Biochemist: The target is the MJ1316 RNA cyclic group end recognition domain-containing protein from unclassified Methanosarcinales.

Target sequence: MHECTIYYLHRGAPDDTRIIRGSEIVSLGNSFFTLENSSSIPYHRIRRIEYGGEVVYRKGQGQNESAQ

Starting minibinder sequence: MSEEESELEEIERAIKRLRRPVDKAKSRQEKRGLLAAMRILVEVADEAAGGMSEEERKERRKRYEKYVEEGEEIIKKEEES

Here is the predicted structure of the unmutated complex.
């Protein structure tokens, strides 16, 4: 049950977001990583990473600490 | 405090958060998924550090990669059994 879940921007997908598990990544290059289906995803499209149901990383906008 | 430094510290915390469960992950697939996510965050951090000197970027990347290398050692030990 404890899998990394990676959310990235993908035009054309429902809500423009695709969801993958870390185990679906077959290679990591300098500017993009590659999935089992041969898709190449630029790192700047990463929006969120979760592990164990907890958000571990959220792109740029997760800075709201206690009401601000 | 610069917004770049604050963002980079958040990314580094995320890398550390993913490093710890590598020790306890139950399957090789789980461990590899954690390491892949960590490597993604290393590259995200390197892009976020684009406004820093080459020297500072290198030092930061070396620090981030050390976490990944530690996790990879665990997979290597698994292969020995």
């Amino acid at each position: 049950m404890h899998e990394c879940t990676i959310y990235y921007l993908h035009r054309g997908a429902p809500d423009d977001t695709r969801i993958i598990r870390g185990s679906e990544i077959v290679s990591l290059g300098n500017s993009f990583f590659t999935l089992e289906n041969s898709s190449s995803i630029p790192y700047h499209r990463i929006r969120r990473i979760e592990y164990g149901g907890e958000v571990v990383y959220r792109k740029g906008q997760g800075q709201n600490e206690s009401a601000q | 405090m610069s917004e770049e430094e604050s963002e980079l510290e958040e990314i580094e915390r995320a890398i550390k958060r993913l490093r710890r469960p590598v020790d306890k992950a139950k399957s090789r697939q789980e461990k590899r998924g954690l390491l892949a996510a960590m490597r993604i965050l290393v590259e995200v951090a390197d892009e976020a550090a684009g406004g820093m000197s080459e020297e500072e970027r290198k030092e930061r990347r070396k620090r981030y990669e050390k976490y990944v290398e530690e996790g990879e050692e665990i997979i290597k030990k698994e292969e020995e059994s």

Structural biologist: All structures and outcomes here come from computed predictions, not measurements.

Biochemist: The first variant changes the binder's L to E at position 18, E to D at 30, A to L at 37 and E to N at 47. Is that likely to harm binding?

Structural biologist: Yes, it is predicted to be very harmful, so we keep the starting design. There, binder L18 rests against target Y51 and V56, and binder A37 against target C4 and I49. The variant has no reliable bound structure. A charge at the first hydrophobic spot or crowding at the second could be responsible.

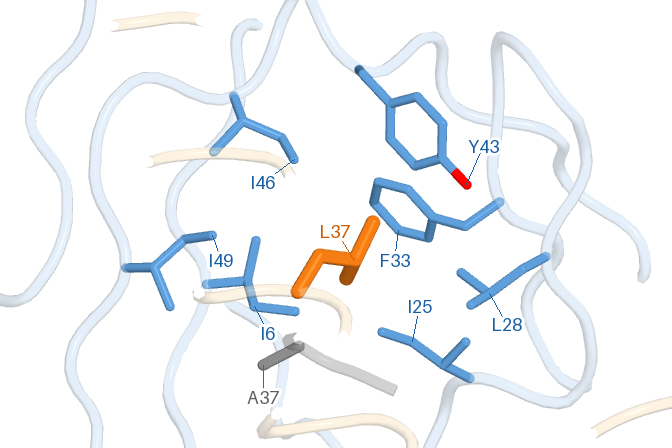
A to L at position 37 near target I25, I46 and I49, with the old side chain gray, the new one orange and target residues blue. Here and below, any dashes link polar atoms that lie close in one sampled model; the description keeps to bonds found in a majority of the models.

Biochemist: With E to P at position 3, K to E at 26, E to A at 30 and I to L at 40, would binding suffer?

Structural biologist: No, predicted binding would improve, and this becomes the best design so far. Binder I40, in helix 2, sits among target I25, F33, Y43 and I46. Leucine keeps those partners and adds I6 and L28, so its branching may suit this hydrophobic patch better. Binder A30 only grazes target H2, while positions 3 and 26 make no lasting contact. Binder E7 also gains hydrogen bonds to target Y57 and the G60 backbone. No single mutation can take the credit, and all four carry forward.

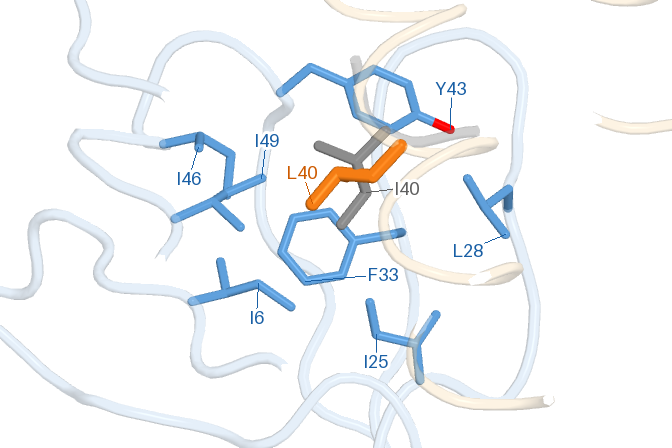
I to L at position 40, with target I6, I25, L28, F33, Y43 and I46.

Biochemist: Consider E to L at position 10, Q to E at 29, L to F at 40 and L to I at 41. Do they raise, lower or preserve binding?

Structural biologist: They lower predicted binding sharply. Binder position 29 loses its hydrogen bonds to target E3 and S23, and position 41 keeps target I49 but lets go of Y57. The phenylalanine also reaches target M1 and I49, yet packing is lost elsewhere, perhaps because the ring keeps the helices from settling.

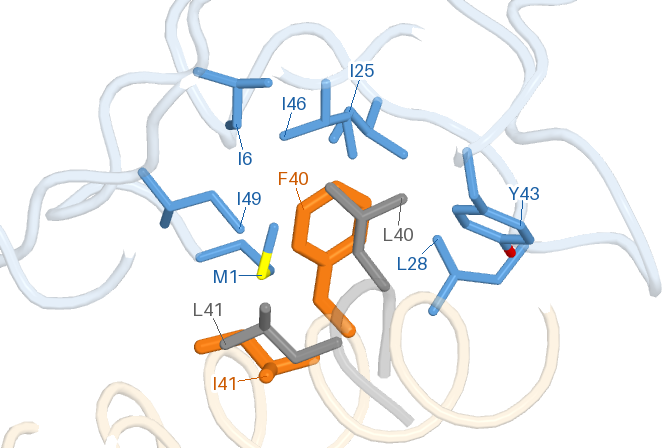
L to F at position 40 and L to I at 41, with target M1, I6, I25, Y43 and I49.

Biochemist: Is P to K at position 21, with E to M at 43, likely to be harmful?

Structural biologist: Yes, the prediction is weaker binding. The lysine trades proline's packing against target Y51 for a salt bridge to target E54, while methionine keeps target Y43 and adds N30. The binder shifts and its A14 leaves target Y57, so the new contacts may not repay the lost packing.

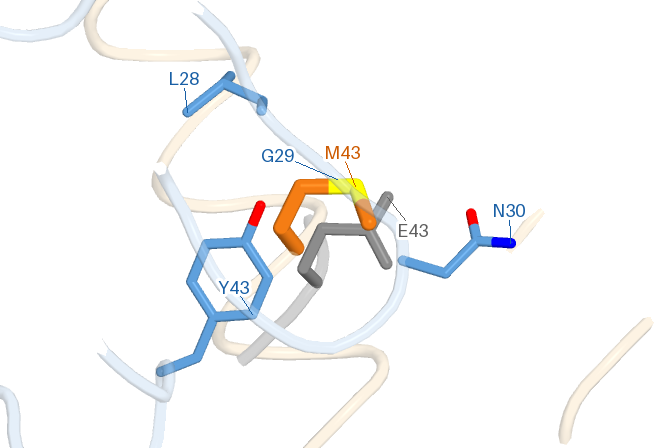
E to M at position 43, with target L28, G29, N30 and Y43.

Biochemist: If R to F at position 17 and E to Y at 43 were made, would binding suffer?

Structural biologist: Yes, it would be expected to suffer. Binder R17 forms a salt bridge with target E54 and a hydrogen bond to the V55 backbone. Phenylalanine lies against target Y51 and V56 but can supply neither polar link, a plausible cost. The new tyrosine spreads over target L28, G29, N30 and Y43, while binder L40 loses touch with L28.

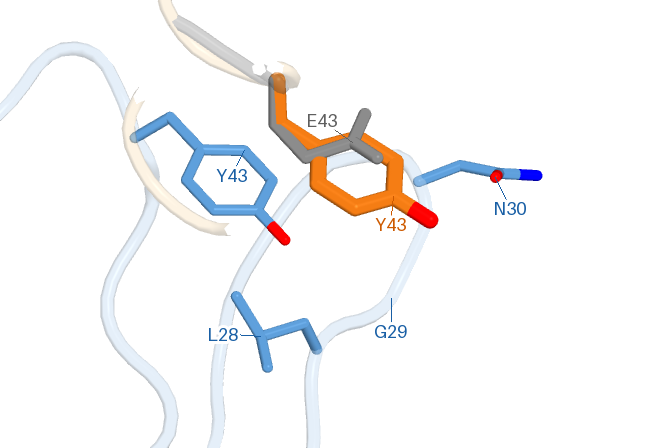
E to Y at position 43, with target L28, G29, N30 and Y43.

Biochemist: Take E to K at position 7 and E to R at 43. Does binding rise, fall or hold?

Structural biologist: It is predicted to fall. Binder K7 loses the glutamate's hydrogen bonds to target Y57 and the G60 backbone, possibly because lysine cannot act as an acceptor. Binder R43 stays on target Y43 and adds a hydrogen bond to the G29 backbone, which does not rescue the variant.

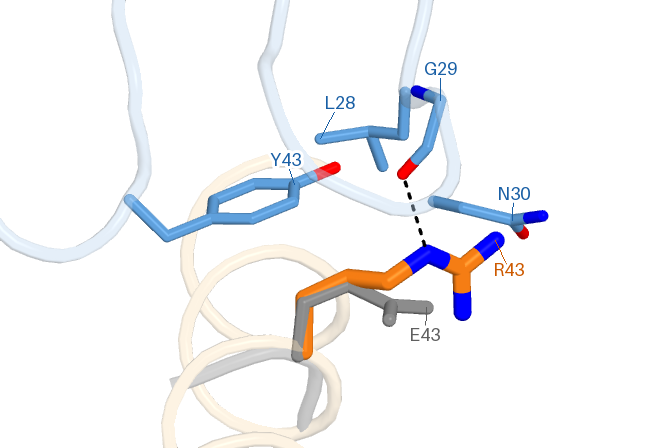
E to R at position 43, with target L28, G29, N30 and Y43.

Biochemist: Are E to Y at position 7, R to T at 17, L to Q at 40 and V to L at 44 likely to hurt?

Structural biologist: Yes, a large loss is predicted. The binder cannot be placed with confidence, so only the old contacts offer clues. The side chains behind helix 1's polar links at positions 7 and 17 are gone, and a polar amide replaces the leucine facing the target's hydrophobic patch. Any of these could contribute.

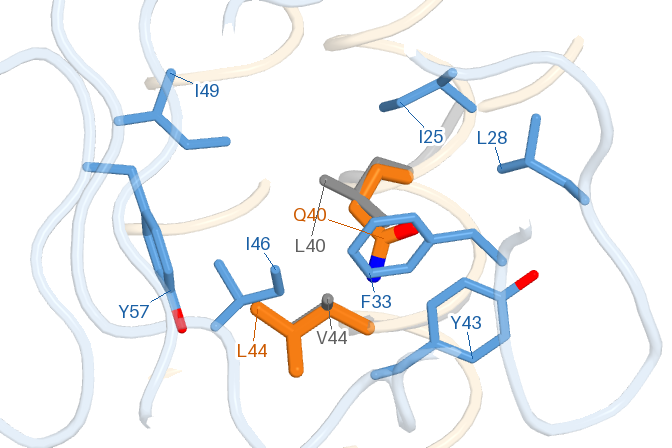
L to Q at position 40 and V to L at 44, laid onto the earlier design's pose, with target I25, F33, Y43, I46 and Y57.

Biochemist: Would binding suffer with R to G at position 17 and L to Y at 34?

Structural biologist: Yes, modelled binding would suffer badly. Glycine loses arginine's contacts and may loosen helix 1. Binder L34 touches target C4 and Y51, but the bulkier tyrosine keeps only Y51. The binder also moves, taking its A14 off target V56 and its P21 off Y51.

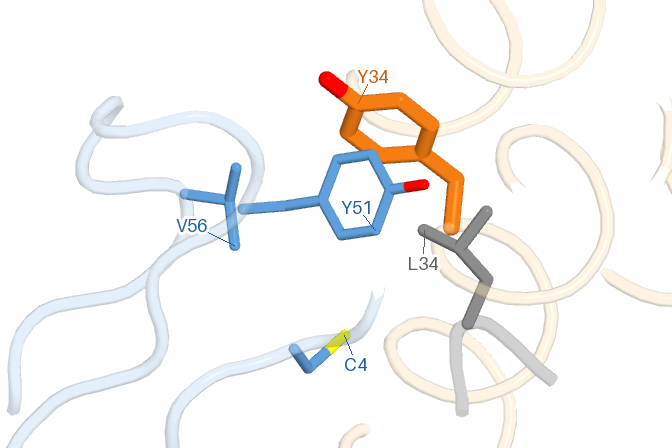
L to Y at position 34, with target C4, Y51 and V56.

Biochemist: Consider E to K at position 10 and L to D at 40. What happens to binding?

Structural biologist: It drops steeply in the prediction, with no convincing complex. Binder E10 only brushes target R58, whereas binder L40 is surrounded by hydrophobic side chains. Burying aspartate there means stripping water from a charge, so it is the likelier cause, though the pair does not isolate it.

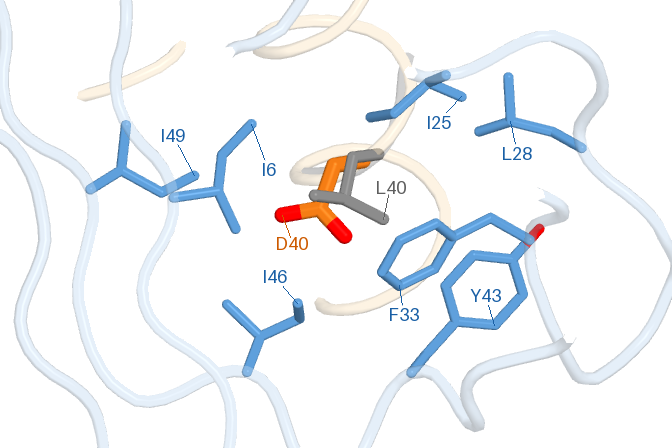
L to D at position 40, laid onto the earlier design's pose, with target I6, I25, L28, F33, Y43 and I46.

Biochemist: Are R to K at position 17 and L to I at 41 likely to be harmful?

Structural biologist: Yes, the predicted harm is large, and no dependable pose emerges to explain it. Both mutations look conservative, but lysine may not reproduce arginine's simultaneous bonds to target E54 and V55. Isoleucine, which branches nearer the backbone, may fit poorly where leucine spans target I49 and Y57.

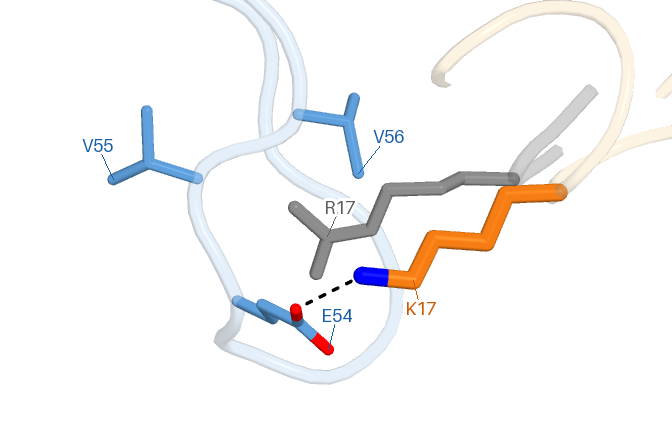
R to K at position 17, with target E54, V55 and V56.

Biochemist: With E to Q at position 10, A to E at 36, A to P at 37 and R to L at 39, would binding suffer?

Structural biologist: Yes, it is expected to suffer severely, and the binder's placement becomes uncertain. Beforehand, binder A36, A37 and R39 touch target I25, C4 and L28 respectively. Proline could distort this stretch of helix 2, and glutamate would bring a charge beside I25.

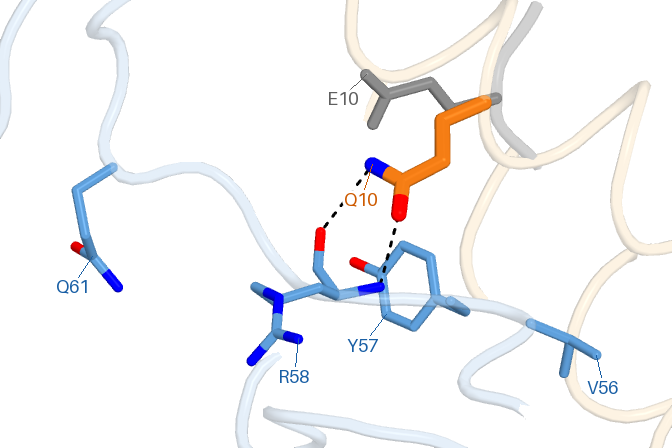
E to Q at position 10, with target V56, Y57, R58 and Q61.

Biochemist: Take Q to N at position 29 and E to T at 47. Do they raise, lower or preserve binding?

Structural biologist: They lower predicted binding. Binder Q29 hydrogen bonds to target E3 and S23, while asparagine merely rests against S23. Threonine loses most of the glutamate's contact with target Y43. Both replacements may be too short.

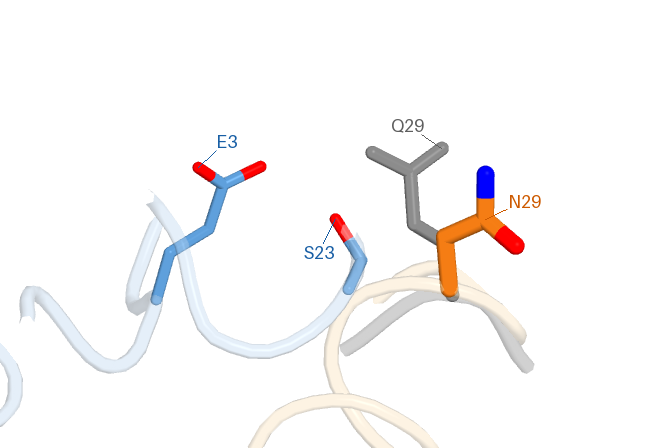
Q to N at position 29, with target E3 and S23.

Biochemist: Is R to K at position 17, with L to G at 34, likely to hurt?

Structural biologist: Yes, computed binding is much weaker. Lysine retains the salt bridge to target E54 but loses V55 and V56. Glycine has no side chain to cover target C4 and Y51, and may also destabilize helix 2.

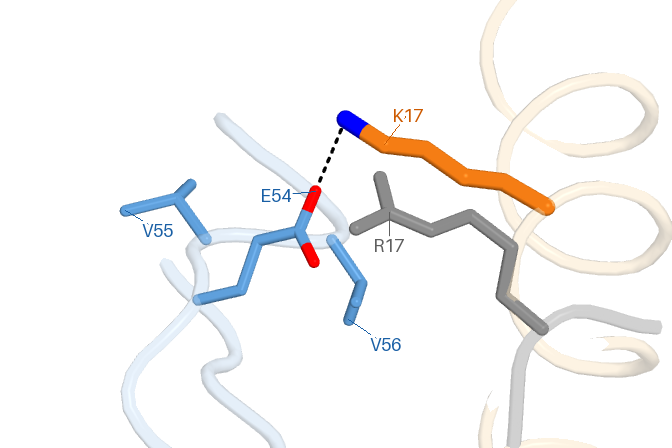
R to K at position 17, with target E54, V55 and V56.

Biochemist: If P to R at position 21 and A to L at 36 were made, would binding suffer?

Structural biologist: No, it is predicted to improve, and both mutations join the best design so far. Arginine keeps proline's contact with target Y51 and adds a salt bridge to E54, whereas lysine here makes only the bridge. Binder L36 exchanges alanine's contact with target I25 for C4, G22 and L28, perhaps filling the surface better. The binder shifts, gaining a hydrogen bond from its A30 backbone to target Y51, while its A14 leaves target V56 and Y57. Either mutation, or both, could drive the gain.

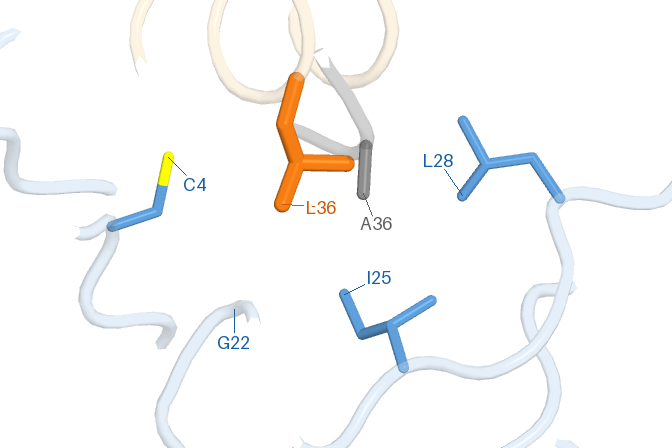
A to L at position 36, with target C4, G22, I25 and L28.

Biochemist: Consider S to K at position 6, K to E at 24, R to L at 28 and Q to R at 29. Does binding rise, fall or hold?

Structural biologist: Predicted binding holds about steady, and the mutations are not kept. Binder positions 24 and 28 have no stable target contact, and position 6 loses only a glancing one with target G62. In the shifted pose, position 29 just skims target H2 with either side chain, so there is probably little to lose.

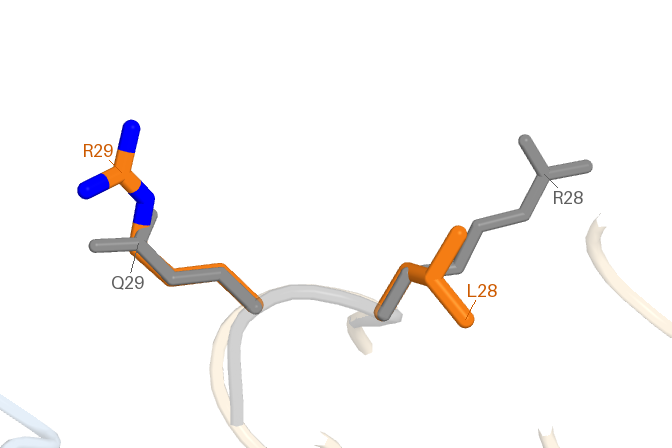
Q to R at position 29 and R to L at 28, with no target residue near enough to draw.

Biochemist: Are L to R at position 18 and L to R at 40 likely to be harmful?

Structural biologist: Yes, a severe loss is predicted. Binder R18 hydrogen bonds to the backbone of target V56, and binder R40 to the backbones of target Y43, H44 and I46. But position 40 abandons target I6 and I25, the pose changes, and binder I11 leaves target Y57. The new bonds apparently cannot replace that hydrophobic packing.

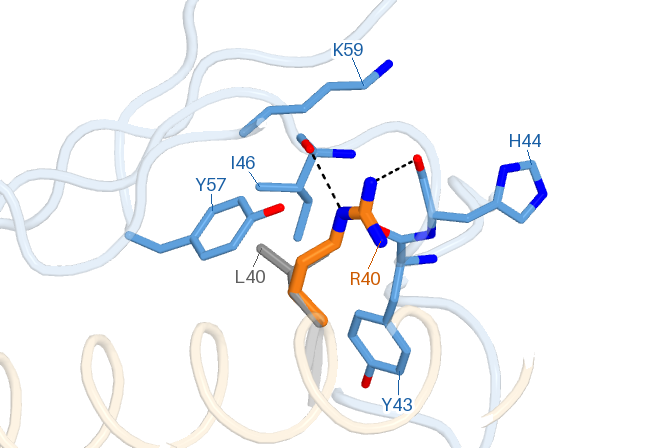
L to R at position 40, with the old binder laid onto the new pose, near target Y43, H44, I46 and Y57.

Biochemist: With E to K at position 7, Q to N at 29, G to Y at 33 and L to W at 34, would binding suffer?

Structural biologist: Yes, modelled binding would fall greatly, leaving no trustworthy structure. Binder positions 7 and 29 have only faint contacts beforehand. Binder G33 lies near target H2, C4 and Y51, and binder L34 rests on Y51, so two large rings there might crowd the interface.

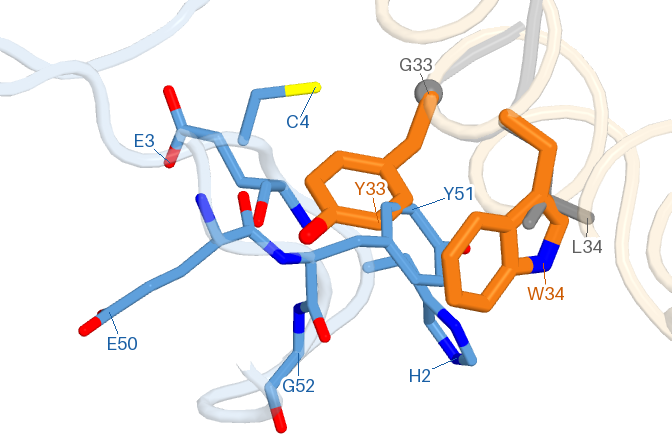
G to Y at position 33 and L to W at 34, laid onto the earlier design's pose, with target H2, C4 and Y51.

Biochemist: Which design is best overall?

Structural biologist: The one combining E to P at position 3, P to R at 21, K to E at 26, E to A at 30, A to L at 36 and I to L at 40. It is predicted to bind far better than the start, with a confidently modelled interface.

Final sequence: MSPEESELEEIERAIKRLRRRVDKAESRQAKRGLLLAMRLLVEVADEAAGGMSEEERKERRKRYEKYVEEGEEIIKKEEES

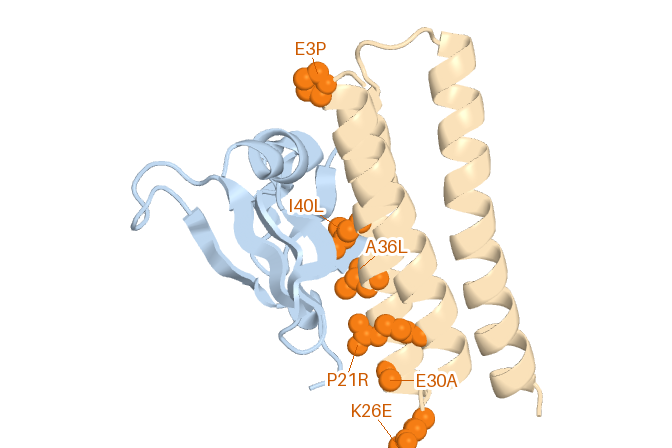
The final complex, with the target pale blue, the binder pale orange and side chains that differ from the start as orange spheres.

Biochemist: What does this target want from a binder?

Structural biologist: The predictions favor a leucine-rich face on helix 2: binder L34 on target Y51, L36 on target C4, G22 and L28, L40 on target I6 and I25, and L41 on target I49 and Y57. Binder I11 and V44 also cover Y57. Alongside, they favor arginine at binder position 21, combining packing with a salt bridge to target E54, and retaining binder R17 and E43, since every variant replacing either fares worse.

They disfavor charged, polar or aromatic side chains at binder position 40, isoleucine at 41, glycine or large rings at 34, and proline within helix 2. Because the mutations come in groups, each preference is an inference, but extra contacts alone do not ensure better predicted binding.